Interviewer: The target is an RNA ligase/cyclic nucleotide phosphodiesterase family protein from Rosoideae: MPISPEQEALEAQRDAQEVHRYAVWGIIPDNVLSRIKKVMEGLREEFGGPEVEPHITMVGSCLMTEDEAINTFRGACNAIKQFYCKVDNLETSQFYFQCVSLVIEISEDLRWETLRFAGCMGRPFPCMPHLSLLYGYLTEEEKKRAQEKVLAMDESITDLGFTLSRAALYRVNFADRTQKSWEKILECNLRVN

The starting design is a 63-residue minibinder: MEEDYREYRYISPKGKILYLYKYLKNGFYYVKNEDGEIVVDLFDQGFAGNIEEVKEIIAEIEK

A model of the two together, with the target as the first chain:
Amino acid sequence: MPISPEQEALEAQRDAQEVHRYAVWGIIPDNVLSRIKKVMEGLREEFGGPEVEPHITMVGSCLMTEDEAINTFRGACNAIKQFYCKVDNLETSQFYFQCVSLVIEISEDLRWETLRFAGCMGRPFPCMPHLSLLYGYLTEEEKKRAQEKVLAMDESITDLGFTLSRAALYRVNFADRTQKSWEKILECNLRVN
Amino acid sequence: MEEDYREYRYISPKGKILYLYKYLKNGFYYVKNEDGEIVVDLFDQGFAGNIEEVKEIIAEIEK
């Protein structure tokens, strides 16, 4: 039986209300981007894993329709001031998305701006700020070698600082660990002052 | 020694036996299968998740 006009309208209405998962990534500025990419490339050459654009996760997951996500994202970017990020430490973990990462110091400005951004996106708390350098699962020995390799490639990377002035909205798919299906929807500038 | 503790044994929508663990360092949950492999990882949530949110993520991944 062909679908009736009423059934087609109901399916369109249901599709218009479809909810997806979205993340917000702070965009790494050009003045430090190549240094970070070079370290990430070196780690991938030795340990594998997918190539992922460097970023600071500002919102890891929120459930919205795409229209809601775009509108709240734009509103958040217009309300939130750009802020300084300073690397605090180099860490490893057992978790795929944080296998080797730079931990970002939680300054008062960063805490305040990221808390407000997360609130705009309907999340009660911000993510713990970090910059993933390698995605995967490593043994404890491999993690130690990975840390040593990072410092050998860029001995001052743990003193890195930069201003986070742009953000990107992504539609994410947690079933895709390569993140190749994760789609950037748009970018926005944060406020200057 | 385990840094976490098993919070909940869960049978997923596709019938898989999964074990939910709470990571004590930050309060986030992650999931292991019967072989001890992590099959649901933490994503950059700045807060402790709850068991219902973890179940929603498992269902999404299994679709």

Where does it sit?

Designer: Binder strand residues Y23, Y30 and D41 gather around F95 in a target loop. A binder loop reaches the target's F97, H130 and F174, while binder helix residues E53 and E60 form salt bridges with target R123 and R21. All structures and outcomes here are computed predictions, untested by experiment.

Interviewer: What happens with Y to M at binder position 30 and G to Q at 49?

Designer: The pair is predicted to improve binding and becomes the baseline. On its strand, M30 still meets target F95, while loop residue Q49 reaches target P124 and F125, where glycine had no stable contact. The binder shifts, bringing I38 and D41 to target Y137. Either substitution could be responsible.

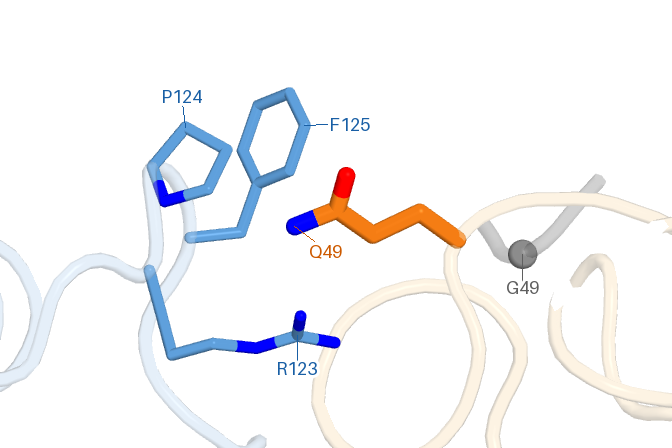
G to Q at 49 near target R123, P124 and F125, with the old side chain gray, the new orange and the target blue. These views use one predicted model apiece and draw its polar contacts as dashes; the text goes by what most predictions agree on, which may be fewer bonds.

Interviewer: And E to N at 2, Y to H at 23 and E to N at 60?

Designer: They are expected to reduce affinity sharply. Loop residue E2 has no lasting contact, but strand residue Y23 rests on target Q94 and F95, and E60 pairs with target R21. A smaller ring and a lost charge may matter, though the variant cannot be placed reliably.

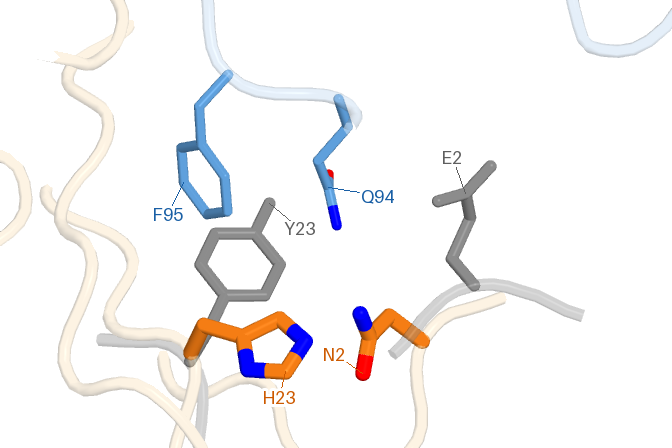
Y to H at 23 and E to N at 2, overlaid on the baseline pose, with target Q94 and F95.

Interviewer: What about I to M at 38 with F to Y at 47?

Designer: This step is predicted to impair binding severely. In the baseline's loops, I38 touches target Y137, and F47 nestles among target T57, G60, C127 and F174. An added hydroxyl might fit poorly there, but no dependable pose supports an explanation.

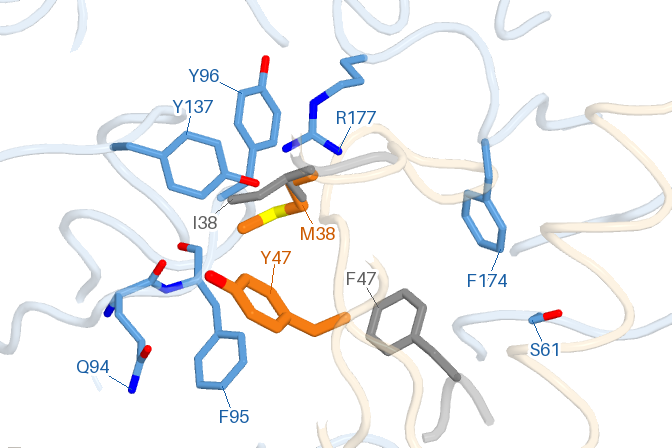
F to Y at 47 and I to M at 38, overlaid on the baseline pose, with target S61, Y137 and F174.

Interviewer: Suppose I goes to Y at 38, and Q to M at 49?

Designer: Expected affinity falls steeply. The substitutions alter the partners of target Y137, P124 and F125, adding a ring and removing an amide. The variant's placement is too uncertain to show why it suffers.

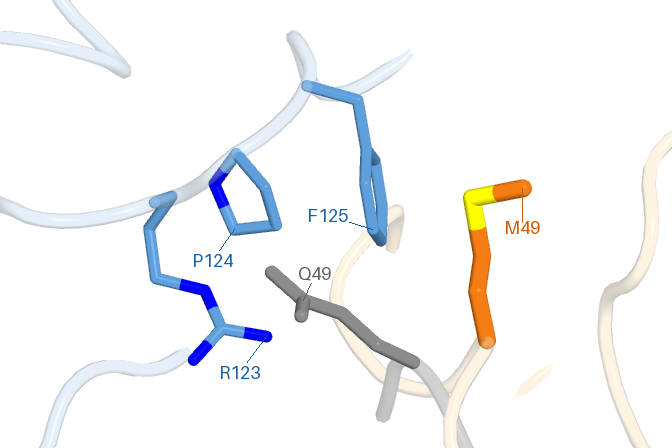
Q to M at 49 beside target R123, P124 and F125.

Interviewer: How do Q to I at 45 and Q to W at 49 fare?

Designer: They are expected to reduce affinity, so the baseline stands. Loop position 45 moves from target F125 to F174, and W49 keeps target F125 but loses P124. Binder F47 leaves target G60 and F174, suggesting that the new hydrophobic side chains disturb the loop's packing.

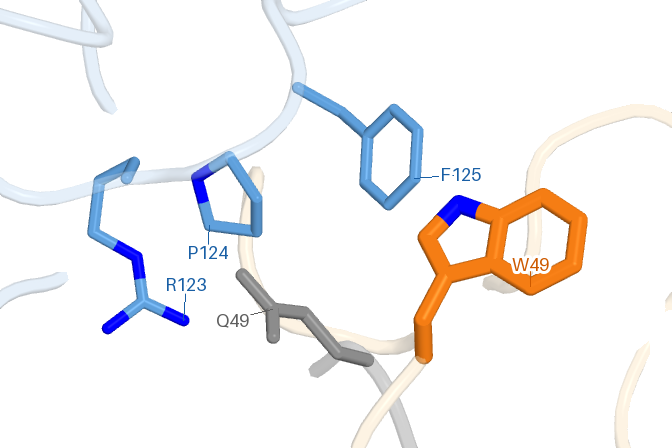
Q to W at 49 beside target R123, P124 and F125.

Interviewer: And I to D at 38, E to W at 53 and E to Q at 60?

Designer: This combination is predicted to impair binding badly. It puts a charge where I38 meets target Y137 and removes the helix charges that pair with target R123 and R21. Any of these could hurt, and the variant's position is uncertain.

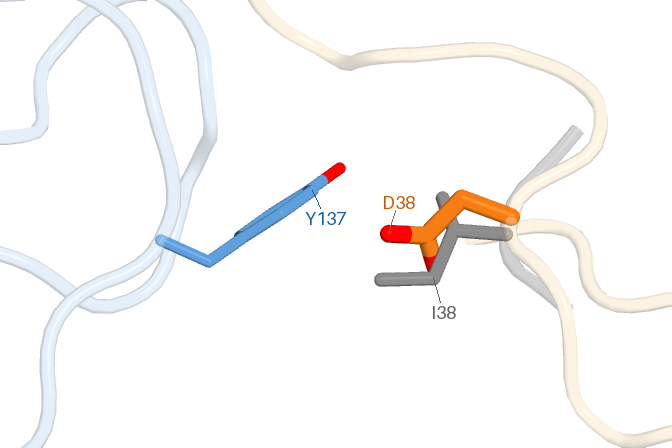
I to D at 38, overlaid on the baseline pose, with target Y137.

Interviewer: What of F to S at 43, F to A at 47 and Q to G at 49?

Designer: Together they are predicted to improve binding greatly, and all carry forward. The old F43 lies against target Q98 and H130; S43 touches target F95 and hydrogen bonds to the backbone of Y96 and F97, with its own backbone bonding to Q98. A47 keeps target F174 and adds a backbone hydrogen bond to S61, while the restored G49 merely grazes target R123. A less crowded loop may settle close enough for backbone bonding, outweighing binder D41's lost salt bridge with target R177, though no single substitution can take the credit.

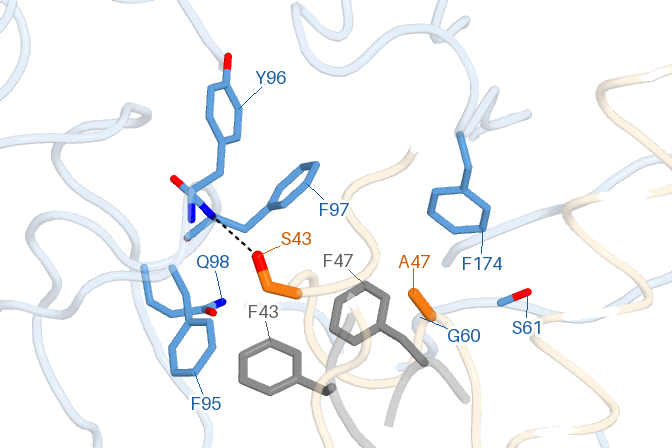
F to A at 47 and F to S at 43, with target S61, F95, Y96, F97, Q98 and F174.

Interviewer: What comes of V to Y at 39, S to F at 43 and Q to M at 45?

Designer: They are expected to reduce affinity substantially. Strand position 39 only brushes target R177 either way. F43 keeps target F95 but loses serine's hydrogen bonds, and M45 trades light contacts around target P126 and H130 for F97 and F174. Binder F28 also leaves target F95 and Q98, so the new packing apparently fails to cover the losses.

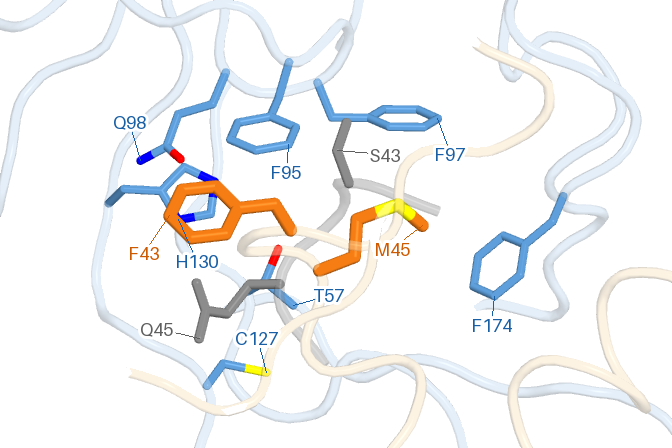
Q to M at 45 and S to F at 43, with target F95, F97, Q98, H130 and F174.

Interviewer: How about Q to F at 45 with E to Y at 53?

Designer: Predicted binding is heavily impaired. F45 settles against target G60, F97, F174 and W182, while Y53 bonds to target S61 and lies on R123 without the salt bridge. The binder shifts, and S43 loses its bond to target Y96. The rings may gain their contacts at the expense of polar pairings.

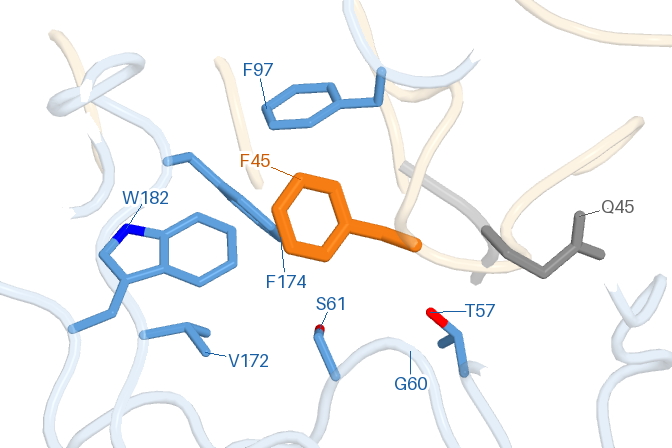
Q to F at 45 among target G60, F97, F174 and W182.

Interviewer: And S to V at 43 with E to W at 53?

Designer: This step is expected to reduce affinity greatly. V43 touches target F95, F97 and Q98 but has no hydroxyl, and W53 rests on target S61 and R123 but has no charge. The binder moves, breaking the backbone bond between G46 and target S61. Again, packing seems a poor replacement for polar contacts.

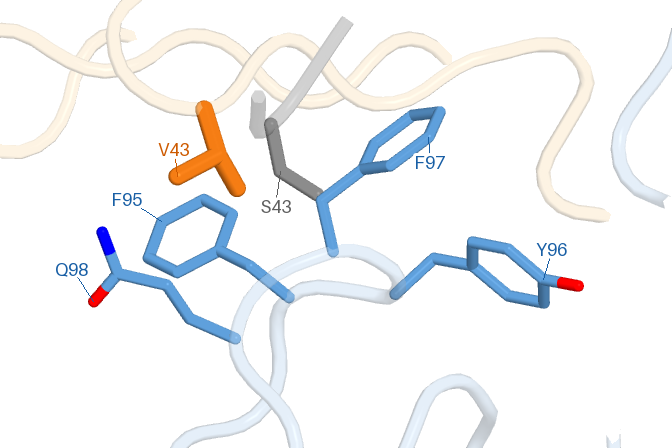
S to V at 43 beside target F95, Y96, F97 and Q98.

Interviewer: What happens with F to L at 28, D to A at 41 and A to L at 47?

Designer: They are predicted to impair binding severely, with no trustworthy placement. On the baseline's strands, F28 meets target F95 and Q98, while D41 touches target F97 and R177 and hydrogen bonds to Y137. Alanine cannot make that side-chain bond, which may matter, as might the lost ring or the leucine beside target F174.

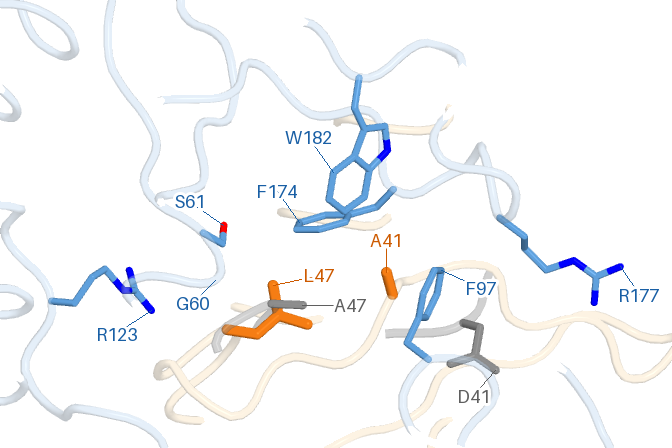
A to L at 47 and D to A at 41, with target S61, F97, F174 and R177.

Interviewer: And F to N at 28, G to T at 46 and A to F at 47?

Designer: Expected affinity is about unchanged, and the baseline stays. N28 keeps target F95 but loses Q98. Loop residue T46 exchanges glycine's backbone bond with target S61 for contact with T57 and P126. F47 retains the backbone bond to target S61 and touches G60, F97 and F174. So position 47 need not be small, at least in this company.

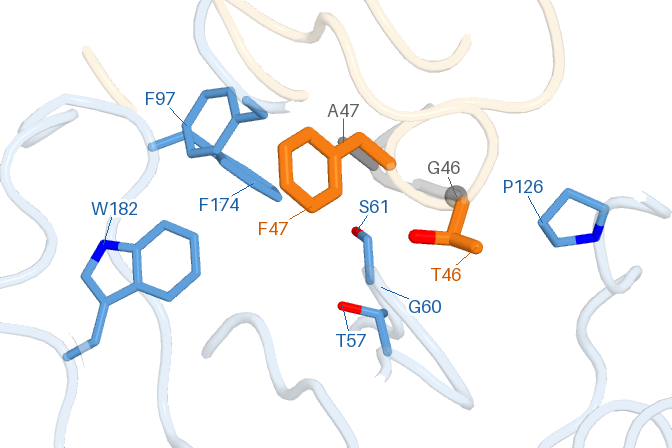
A to F at 47 and G to T at 46, with target T57, G60, S61, F97, P126 and F174.

Interviewer: What about D to I at 41, Q to L at 45 and G to Y at 46?

Designer: The trio is expected to reduce affinity sharply. It removes the carboxylate that bonds to target Y137 and the amide near target H130, and adds a ring where the backbone meets target S61. Lost polarity or crowding could be responsible, but the pose is too doubtful to say.

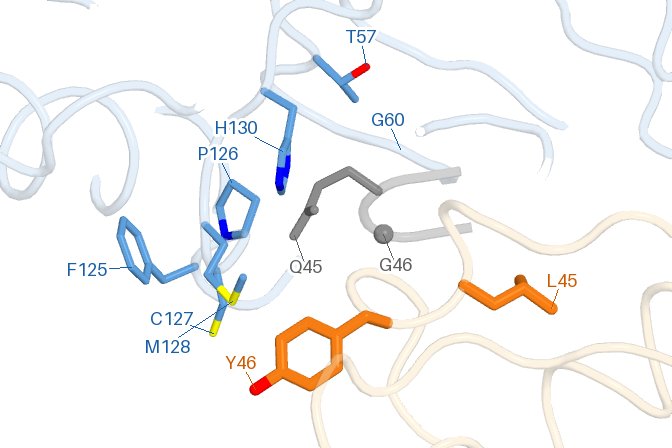
Q to L at 45 and G to Y at 46, overlaid on the baseline pose, with target T57, P126, M128 and H130.

Interviewer: How do N to T at 26 and K to E at 32 fare?

Designer: They are predicted to improve binding, and both join the baseline. Loop residue T26 keeps asparagine's contact with target F95 and adds M128, while binder E3 gains a backbone hydrogen bond to target Q94. Threonine's methyl group may suit that hydrophobic patch. Strand position 32 has no lasting target contact either way, but its charge reversal could still contribute.

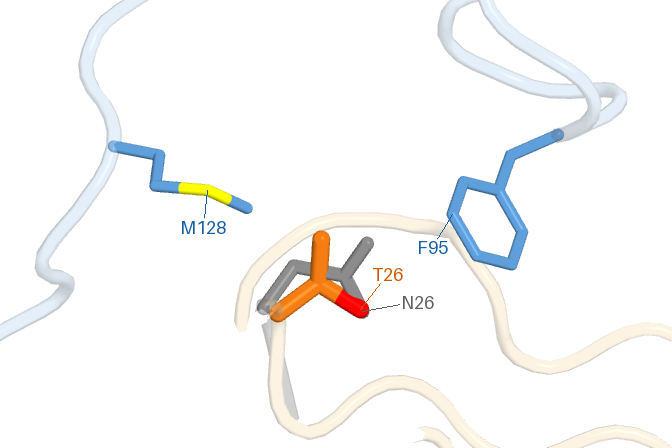
N to T at 26 beside target F95 and M128.

Interviewer: Suppose I goes to E at 38, and D to T at 44?

Designer: That is expected to reduce affinity steeply. Baseline I38 lies on target Y137 and bonds through its backbone to R177, while loop residue D44 touches target F97. A charge may suit Y137's ring poorly, or threonine may reshape the loop; without a reliable pose, the cause stays open.

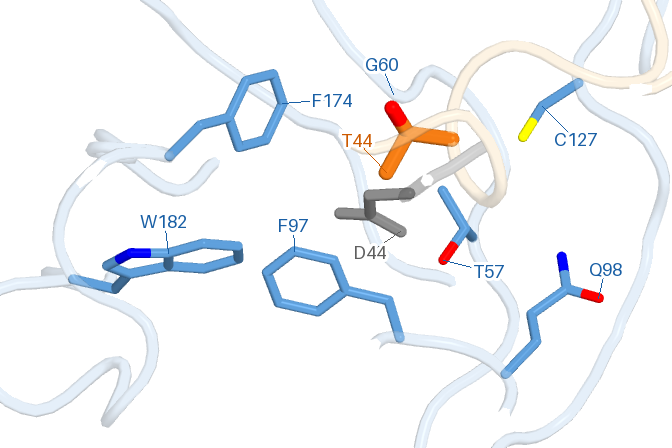
D to T at 44 near target T57, F97, Q98 and F174.

Interviewer: And S to D at 43, Q to F at 45 and G to D at 46?

Designer: These are predicted to impair binding greatly. In the baseline, Q45 now hydrogen bonds to target H130 and the backbone of M128; F45 occupies that spot without either bond. D43 bonds to target Q98 but leaves F95, and D46 gives up the backbone bond with target S61 to touch F174. Binder E3 and T26 also lose target F95, suggesting that the disturbance spreads beyond the loop.

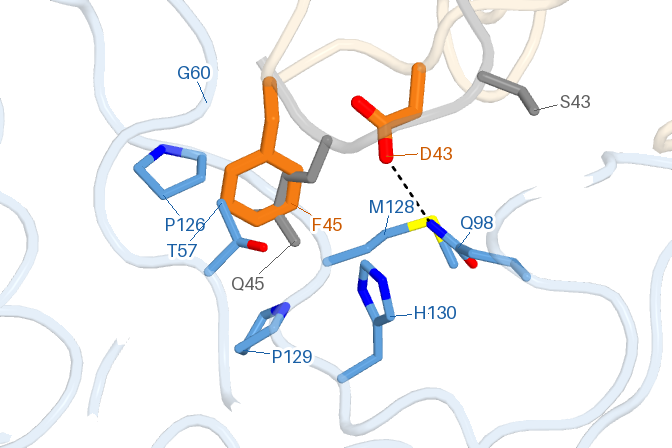
Q to F at 45 and S to D at 43, with target T57, Q98, P126, M128 and H130.

Interviewer: Which design comes out best overall?

Designer: The one carrying T26, M30, E32, S43 and A47, which is predicted to bind far better than the start, with a confidently modelled interface: MEEDYREYRYISPKGKILYLYKYLKTGFYMVENEDGEIVVDLSDQGAAGNIEEVKEIIAEIEK

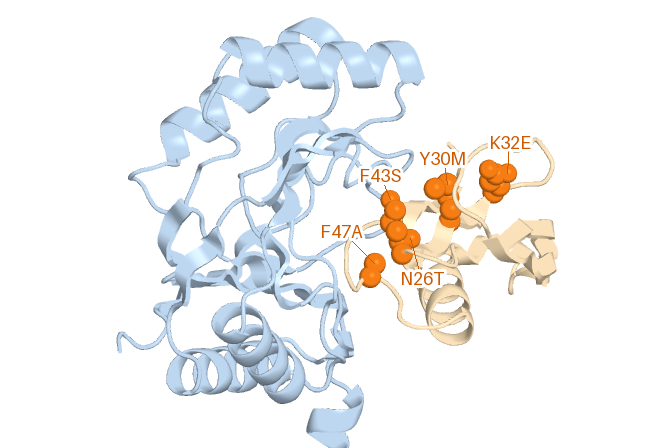
The final complex, with the target pale blue, the binder pale orange and side chains that differ from the start as orange spheres.

Interviewer: What does this target want from a binder?

Designer: The predictions favor surrounding target F95 with largely nonpolar surface, here binder Y23, T26, F28 and M30. Target Y137 takes hydrophobic I38 and a hydrogen bond from D41, while target F174 takes aliphatic L42, A47 and I57.

In the binder's central loop, they favor hydrogen bonding: a small, polar serine at 43, glutamine at 45 facing target M128 and H130, and backbone at 46 and 47 within reach of target S61. On the helix, acidic E53, E56 and E60 answer target R123 and R21.

They disfavor variants with hydrophobic replacements at 41 or 45, aromatic rings at 53, or the loss of I38 or E60. Those substitutions always come with others, so each warning is an inference, but added bulk repeatedly makes new contacts here without enhancing predicted affinity.